The target was a Streptomyces lipoprotein, possibly one domain of it: MTFPAFRTYVTSLLTAGSLTAAAVSLTGCGLLGPSYDVKLEVAGPGSADIVYSFSGDNSGKTAVGQKLPWTKAQNVGFGFNEVSVNHPEPGTTCRIYVDDKLKDEQTKPDAKGYLSCYASLKR

The starting antibody Fv had heavy (H:) and light (L:) chains, each numbered sequentially: VH: EVQLVESGGGLVQPGGSLRLSCAASGFTIDDYAMHWVRQAPGKGLEWVAYINPDRDFTYYADSVKGRFTISADTSKNTAYLQMNSLRAEDTAVYYCARQPGKYSIIIVYLDYWGQGTLVTVSS VL: DIQMTQSPSSLSASVGDRVTITCRASQSILFGLAWYQQKPGKAPKLLIYSASTLESGVPSRFSGSRSGTDFTLTISSLQPEDFATYYCQQLNGLSGVTFGQGTKVEIK

Computed backbone of the complex, before any changes:
């Protein structure tokens, strides 16, 4: 399956400023400080149940039975970002990128069986 | 042996202030998130506040936002709850409690609790 | 906000009875919830985390289970020291940290 690359790219270019700034910041976030492009990633075999939170969220969100690799991205401000899998299959890895830079990567669950990655975005 | 010992409770007038302490032993407070949970006489448990191990991230129940501040001092291995603008409905036993997941804000359970300190807000 | 509805609010039982306490969450909680026991004048004690995992030192007569948004604490054979109030607590986020209203287990 192939998209016409220029048509998809032209559509993205016509909204490119919107994609970078409009996804999050045009609705009121961009006046109060820096914004960050945060990407959460879970890689490994099969599928997983994933719990995650982006900066500004009040509670965890769930993604049940997700085929790996899984990613979720959001433009956010200051705050705490997290992605976790409980009792992952061997070979499962979590990662968090902030503005395309790797900020955390974990391959070993903790003593309670959680594989978790975190990124704190501070003033 | 893990222990948490709260102190600083007492009788205070409405509008007053009080600082609670939670002295930890048997573990290093830098390795755990710490919580305050309160219980009004004859009532259930109400979560109050959270501080992460790095001290750069705090969360509060809506009922106390802007009035209460959680903090911690590594050199004394002690967590604190500064309570300002106290109201009659803040009357409760205040417990401190430990969360085993070091950085998580979405996977929360409290494996050790102190015995509590009573705060009474009354004329 | 996630609401926890705990039932029953109280129950009377005899030593040896099987006791079942339920918490229902208003939305899906992926990693389950925790259960606490509180005796009069004492702090709460963690019994179960992640819906069904016993905390170290908790007797095996305690068990937890999950079916969708319904979570159950079971005491298979009630002992004299189990007369207490039990609370559930959700595990999905700090602004959503809530306890159930409590279930008081009393001597029949």
């Amino acid at each position: 399956m192939t998209f016409p690359a220029f048509r998809t790219y032209v559509t993205s270019l016509l909204t490119a400023g919107s994609l970078t700034a409009a996804a999050v910041s045009l609705t009121g976030c961009g006046l109060l400080g820096p914004s960050y492009d945060v990407k959460l990633e879970v890689a490994g075999p099969g599928s997983a149940d994933i719990v995650y939170s982006f900066s500004g969220d009040n509670s965890g969100k769930t993604a049940v039975g997700q085929k790996l690799p899984w990613t979720k991205a959001q433009n956010v401000g200051f705050g705490f970002n997290e992605v976790s899998v409980n009792h992952p299959e061997p070979g499962t890895t979590c990662r968090i990128y902030v503005d395309d830079k790797l900020k955390d990567e974990q391959t070993k669950p903790d003593a309670k069986g959680y594989l978790s990655c975190y990124a704190s975005l501070k003033r | 042996e893990v222990q948490l010992v709260e102190s600083g409770g007492g009788l205070v007038q409405p509008g007053g202030s009080l600082r609670l302490s939670c002295a930890a032993s048997g573990f290093t407070i830098d390795d755990y998130a710490m919580h305050w949970v309160r219980q009004a006489p004859g009532k259930g448990l109400e979560w109050v506040a959270y501080i992460n191990p790095d001290r750069d991230f705090t969360y509060y129940a809506d009922s106390v936002k802007g009035r209460f501040t959680i903090s911690a001092d590594t050199s004394k291995n002690t967590a604190y709850l500064q309570m300002n603008s106290l109201r009659a409905e803040d009357t409760a036993v205040y417990y401190c409690a430990r969360q085993p997941g070091k950085y998580s804000i979405i996977i929360v359970y409290l494996d050790y609790w102190g015995q509590g300190t009573l705060v009474t807000v009354s004329s | 906000d996630i609401q926890m509805t705990q039932s029953p609010s109280s129950l009377s039982a005899s030593v040896g009875d099987r006791v079942t306490i339920t918490c229902r969450a208003s939305q899906s909680i992926l990693f389950g919830l925790a259960w606490y026991q509180q005796k009069p004048g004492k702090a709460p004690k963690l019994l179960i985390y992640s819906a069904s995992t016993l905390e170290s030192g908790v007797p095996s007569r305690f068990s937890g289970s999950r079916s969708g948004t319904d979570f159950t604490l079971t005491i298979s054979s009630l002992q004299p020291e189990d007369f207490a109030t039990y609370y559930c607590q959700q595990l999905n986020g700090l602004s959503g940290v809530t306890f159930g209203q409590g279930t008081k287990v009393e001597i029949k």

All structures and outcomes here were computed, so each verdict reflects a prediction and not a measured affinity.

## Step 1: L:Tyr49 to Trp

L:Tyr49, a framework residue resting against target Lys112, was swapped for Trp. Predicted binding was about unchanged, and the starting design remained the reference. The larger ring also reached target Tyr114, without evident benefit.

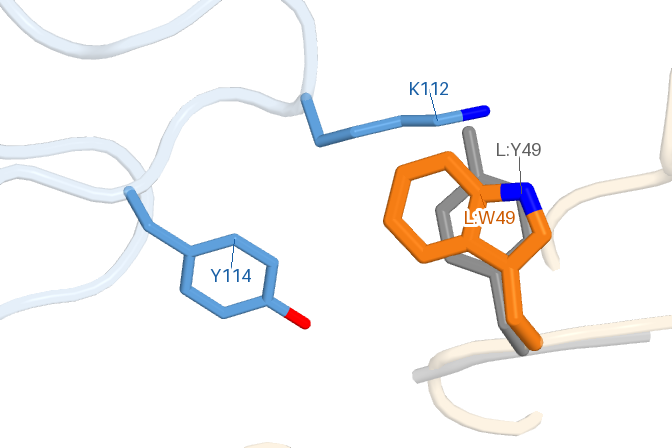
L:Tyr49 to Trp, with the old side chain gray, the new one orange, and target Lys112 and Tyr114 blue. The close-ups each come from a single predicted structure, whose polar contacts are dashed; the description keeps to bonds found in a majority of the models.

## Step 2: H:Tyr109 to Lys

In CDR-H3, Lys replaced H:Tyr109, which also lay against target Lys112. The result was a large predicted loss. No reliable pose emerged, so the cause was uncertain, but exchanging a ring for a positive charge beside a lysine was plausibly unfavorable.

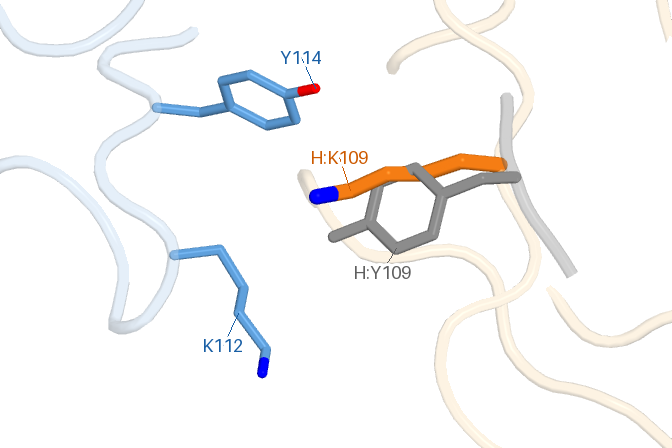
H:Tyr109 to Lys, with target Lys112 and Tyr114.

## Step 3: L:Leu94 to Thr

L:Leu94 in CDR-L3, which only grazed target Asn58, became Thr. The predicted effect was neutral. A hydrogen bond formed with Asn58, but it joined the two backbones, suggesting that the side chain mattered little.

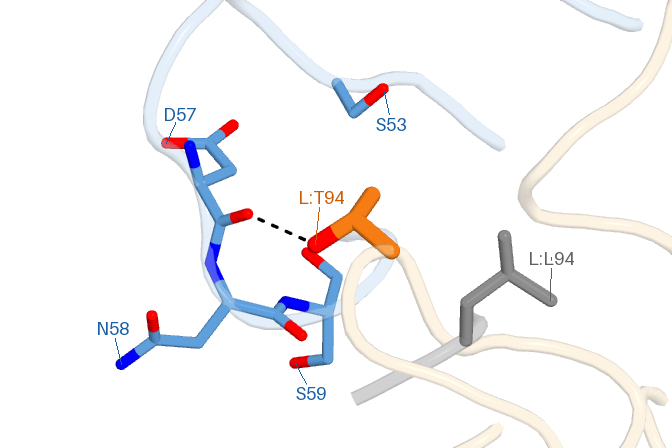
L:Leu94 to Thr, with target Ser53, Asp57, Asn58 and Ser59.

## Step 4: H:Tyr109 to Phe

This swap removed the hydroxyl from H:Tyr109, leaving the ring beside target Lys112. It gave a predicted gain and became the reference. Phe contacted both Lys112 and target Tyr114, while H:Phe57 lost touch with target Gly79. A less polar ring probably fitted better against the lysine's carbon chain and the neighboring tyrosine.

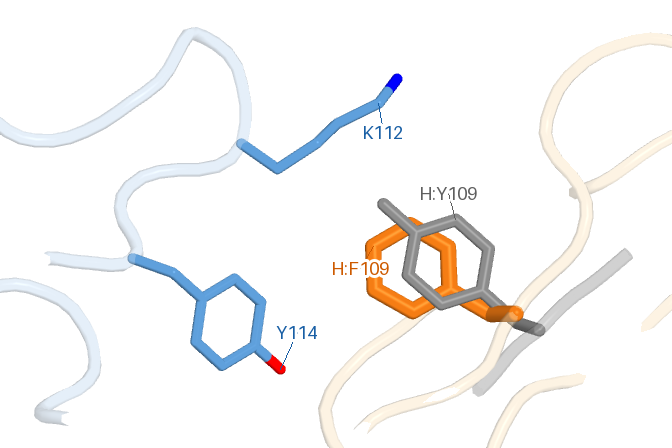
H:Tyr109 to Phe, with target Lys112 and Tyr114.

## Step 5: H:Asp111 to Lys

H:Asp111 in CDR-H3, which touched target Lys112 and formed a salt bridge with it, was changed to Lys. By the model, this design was less likely to bind. Two positive charges now sat close together, and their repulsion apparently combined with the lost bridge to outweigh new contacts at target Asn58.

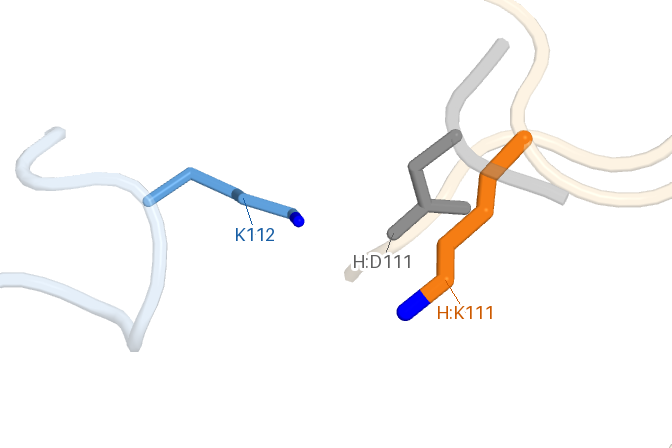
H:Asp111 to Lys, with target Lys112.

## Step 6: H:Ile107 to Val

H:Ile107, a CDR-H3 residue leaning on target Tyr114, was shortened to Val. The prediction hardly moved, and the reference was kept. Val preserved the Tyr114 contact, so a smaller branched hydrophobic residue seemed sufficient.

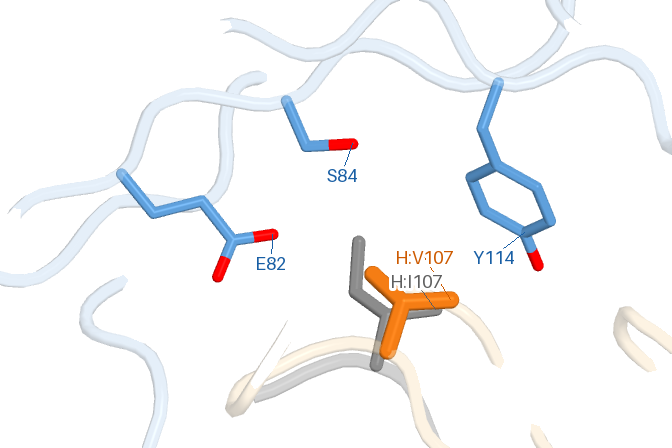
H:Ile107 to Val, with target Glu82, Ser84 and Tyr114.

## Step 7: H:Ser104 to Thr

Thr replaced H:Ser104 in CDR-H3, which hydrogen-bonded to target Glu82 and touched target Tyr118. There was no clear predicted gain or loss. Both contacts survived, probably because Thr retained the hydroxyl and added only a methyl group.

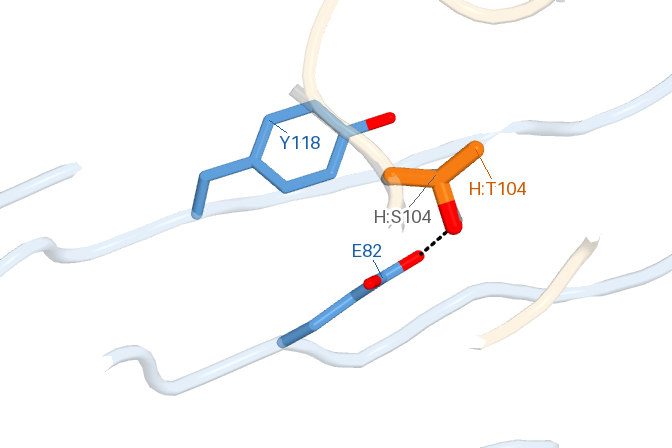
H:Ser104 to Thr, with target Glu82 and Tyr118.

## Step 8: H:Gly101 to Leu

H:Gly101 in CDR-H3, in marginal contact with target Asp110 and Tyr118, was swapped for Leu. The predicted effect was strongly positive, and this design became the reference.

Leu settled against target Tyr114, likely filling space that glycine had left empty. Elsewhere, H:Ile107 reached target Val51, L:Thr53 hydrogen-bonded to target Asn86, and L:Phe31 traded Asn86 for target Thr62. H:Ile105 lost its backbone hydrogen bond to target Glu82, and L:Leu30 left Thr62. This wider readjustment may also have contributed.

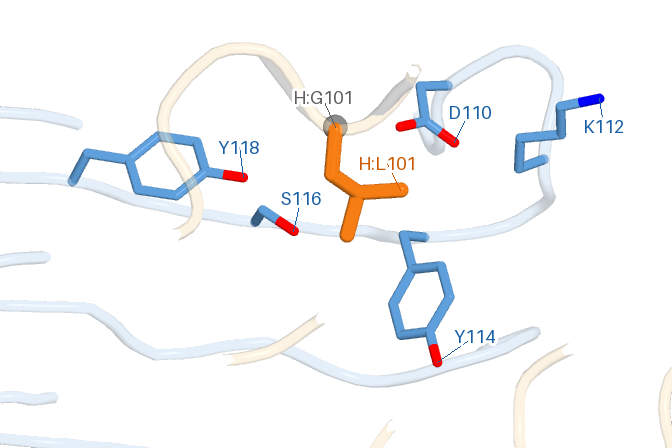
H:Gly101 to Leu, with target Asp110, Lys112, Tyr114, Ser116 and Tyr118.

## Step 9: L:Phe31 to Tyr

L:Phe31 in CDR-L1 lay across target Val51 and Thr62 before its swap to Tyr. The variant was about as likely to bind as the reference, by the model. The pose shifted, leaving Tyr just brushing target Asp49 and Asn86. New contacts, including a hydrogen bond from L:Asn92 to the backbone of target Gly60, may have offset those lost.

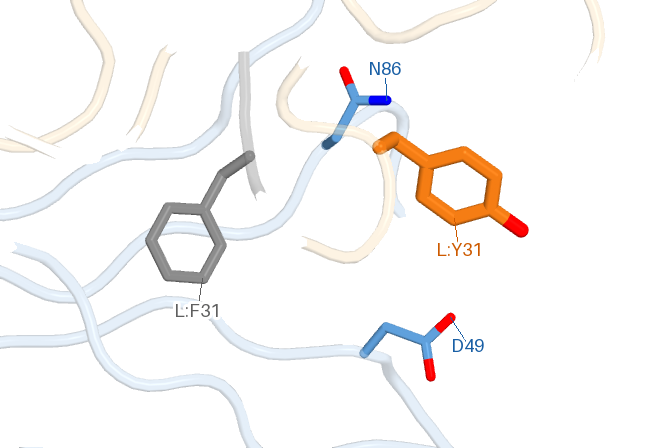
L:Phe31 to Tyr, with the old binder overlaid on the new pose beside target Asp49 and Asn86.

## Step 10: H:Ile106 to Arg

Arg replaced H:Ile106, a CDR-H3 residue nestled among target Val51, Tyr52, Ser53, Gly60 and Glu82. A large predicted loss followed. Arg hydrogen-bonded to Ser53 and the backbone of target Asp57 and Asn58, but no longer touched Val51 or Tyr52. The polar bonds probably could not repay the lost hydrophobic fit and the cost of partly burying a charge.

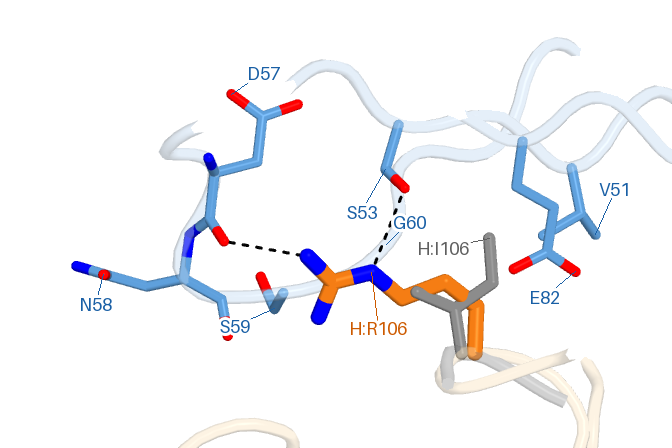
H:Ile106 to Arg, with target Val51, Ser53, Asp57 through Gly60, and Glu82.

## Step 11: L:Glu55 to Arg

L:Glu55 in CDR-L2, another salt-bridge partner of target Lys112, was changed to Arg. The predicted effect was negative. Arg found no stable contact, the pose moved, and the bridge from H:Asp111 was lost too. Leaving Lys112 without either acidic partner was the likely cause.

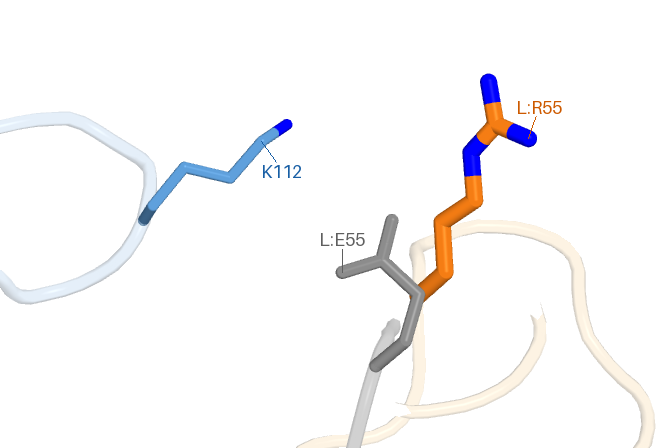
L:Glu55 to Arg, with target Lys112.

## Step 12: H:Ile107 to Arg

H:Ile107, now touching target Val51 and Tyr114, was swapped for Arg. The model rated the design much less likely to bind. Arg kept both contacts and added a hydrogen bond to target Ser84, so its contacts did not explain the loss. Since Val had been tolerated, the cost may have come from placing a long, charged side chain in a sheltered site.

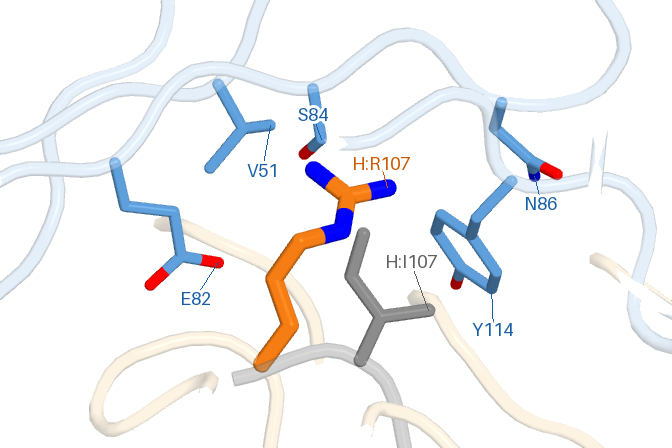
H:Ile107 to Arg, with target Val51, Glu82, Ser84, Asn86 and Tyr114.

## Step 13: H:Phe109 to Asp

Asp took the place of H:Phe109, whose ring met target Lys112 and Tyr114. The predicted effect was strongly negative. In a shifted pose, Asp formed a salt bridge with Lys112, but H:Asp111 lost its own, and H:109 no longer touched Tyr114. Together with the Lys and Phe swaps, this suggested that a nonpolar ring mattered more here than charge pairing.

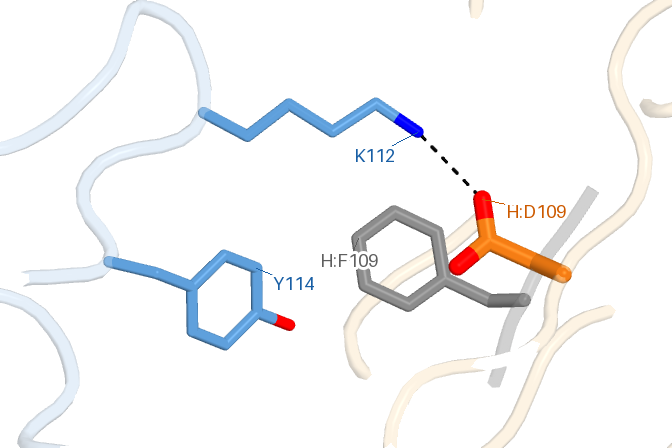
H:Phe109 to Asp, with target Lys112 and Tyr114.

## Step 14: H:Pro100 to Leu

H:Pro100 in CDR-H3, which abutted target Lys112, became Leu. This produced a predicted loss. Leu still touched Lys112, but H:Phe109 and H:Asp111 no longer packed against it, and H:Ile107 left target Val51. Proline's rigid ring may have held the loop in a shape that positioned these residues.

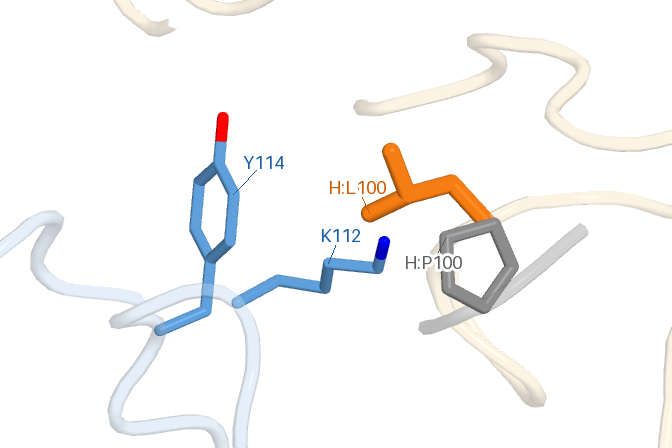
H:Pro100 to Leu, with target Lys112 and Tyr114.

## Step 15: L:Tyr49 to Lys

Lys replaced L:Tyr49, which in this reference contacted target Lys112 and Tyr114 and hydrogen-bonded to the Lys112 backbone. Binding became less likely, by the model. Lys reached both residues but lacked the hydrogen bond. Given the neutral Trp swap, the site appeared to prefer an aromatic ring over another positive charge.

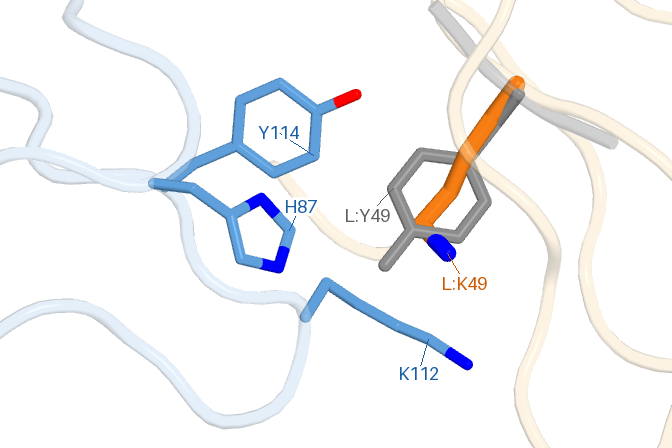
L:Tyr49 to Lys, with target His87, Lys112 and Tyr114.

## Step 16: H:Asp56 to Tyr

H:Asp56 in CDR-H2, salt-bridged to target Lys122, was swapped for Tyr. The outcome was a predicted loss. Tyr made no lasting contact, the pose shifted, and L:Thr53 lost its hydrogen bond to target Asn86. The charge pair had probably helped anchor this side of the interface.

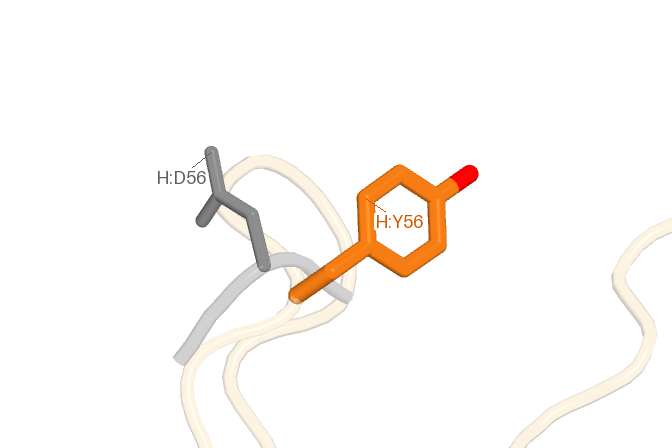
H:Asp56 to Tyr, with the old binder overlaid on the new pose and no target residue near enough to draw.

## Step 17: H:Ser104 to Asn

H:Ser104, still hydrogen-bonded to target Glu82 and touching target Tyr118, was changed to Asn. The predicted loss was large. Asn hydrogen-bonded to target Glu82, Ser84 and Ser116, but it left Tyr118, the pose moved, and the bond from L:Thr53 to target Asn86 disappeared. Unlike Ser or Thr, the longer amide may have fitted only by displacing the binder.

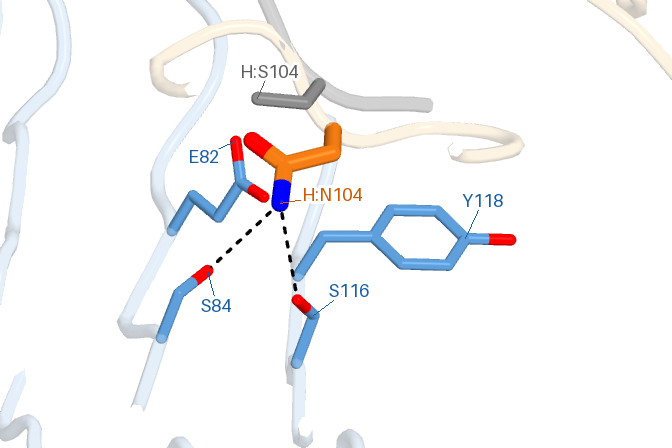
H:Ser104 to Asn, with target Glu82, Ser84, Ser116 and Tyr118.

## Final design and target preferences

The best design carried H:Tyr109 to Phe and H:Gly101 to Leu, a large predicted gain over the start, and its interface was modelled with confidence.

Its sequence was: VH: EVQLVESGGGLVQPGGSLRLSCAASGFTIDDYAMHWVRQAPGKGLEWVAYINPDRDFTYYADSVKGRFTISADTSKNTAYLQMNSLRAEDTAVYYCARQPLKYSIIIVFLDYWGQGTLVTVSS VL: DIQMTQSPSSLSASVGDRVTITCRASQSILFGLAWYQQKPGKAPKLLIYSASTLESGVPSRFSGSRSGTDFTLTISSLQPEDFATYYCQQLNGLSGVTFGQGTKVEIK

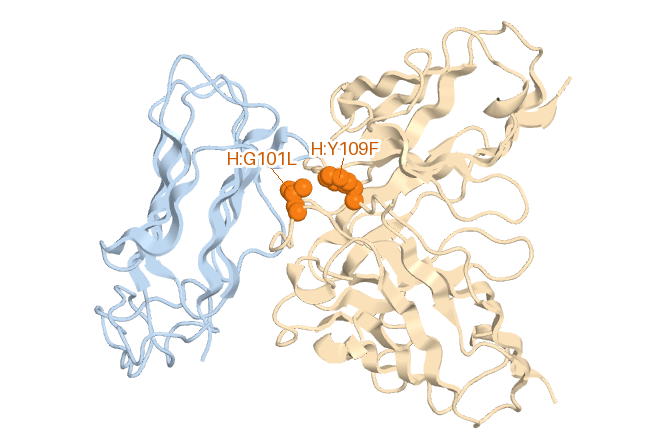
The final complex, with the target pale blue, the binder pale orange, and H:Leu101 and H:Phe109 as orange spheres.

The predictions favored nonpolar cover around target Tyr114 and Lys112: Leu at H:101, Phe at H:109, Ile or Val at H:107, and an aromatic ring at L:49. They also favored Ile at H:106 against target Val51 and Tyr52, a small hydroxyl side chain at H:104 facing target Glu82, and Pro at H:100. Acidic residues were preferred at H:111 and L:55 for target Lys112, and at H:56 for target Lys122.

The model disfavored positive charges near target Lys112, charged replacements for the hydrophobic CDR-H3 residues, and removal of the existing salt bridges. Extra hydrogen bonds did not rescue predicted binding when Arg or Asn replaced the more compact residues at H:104, H:106 and H:107.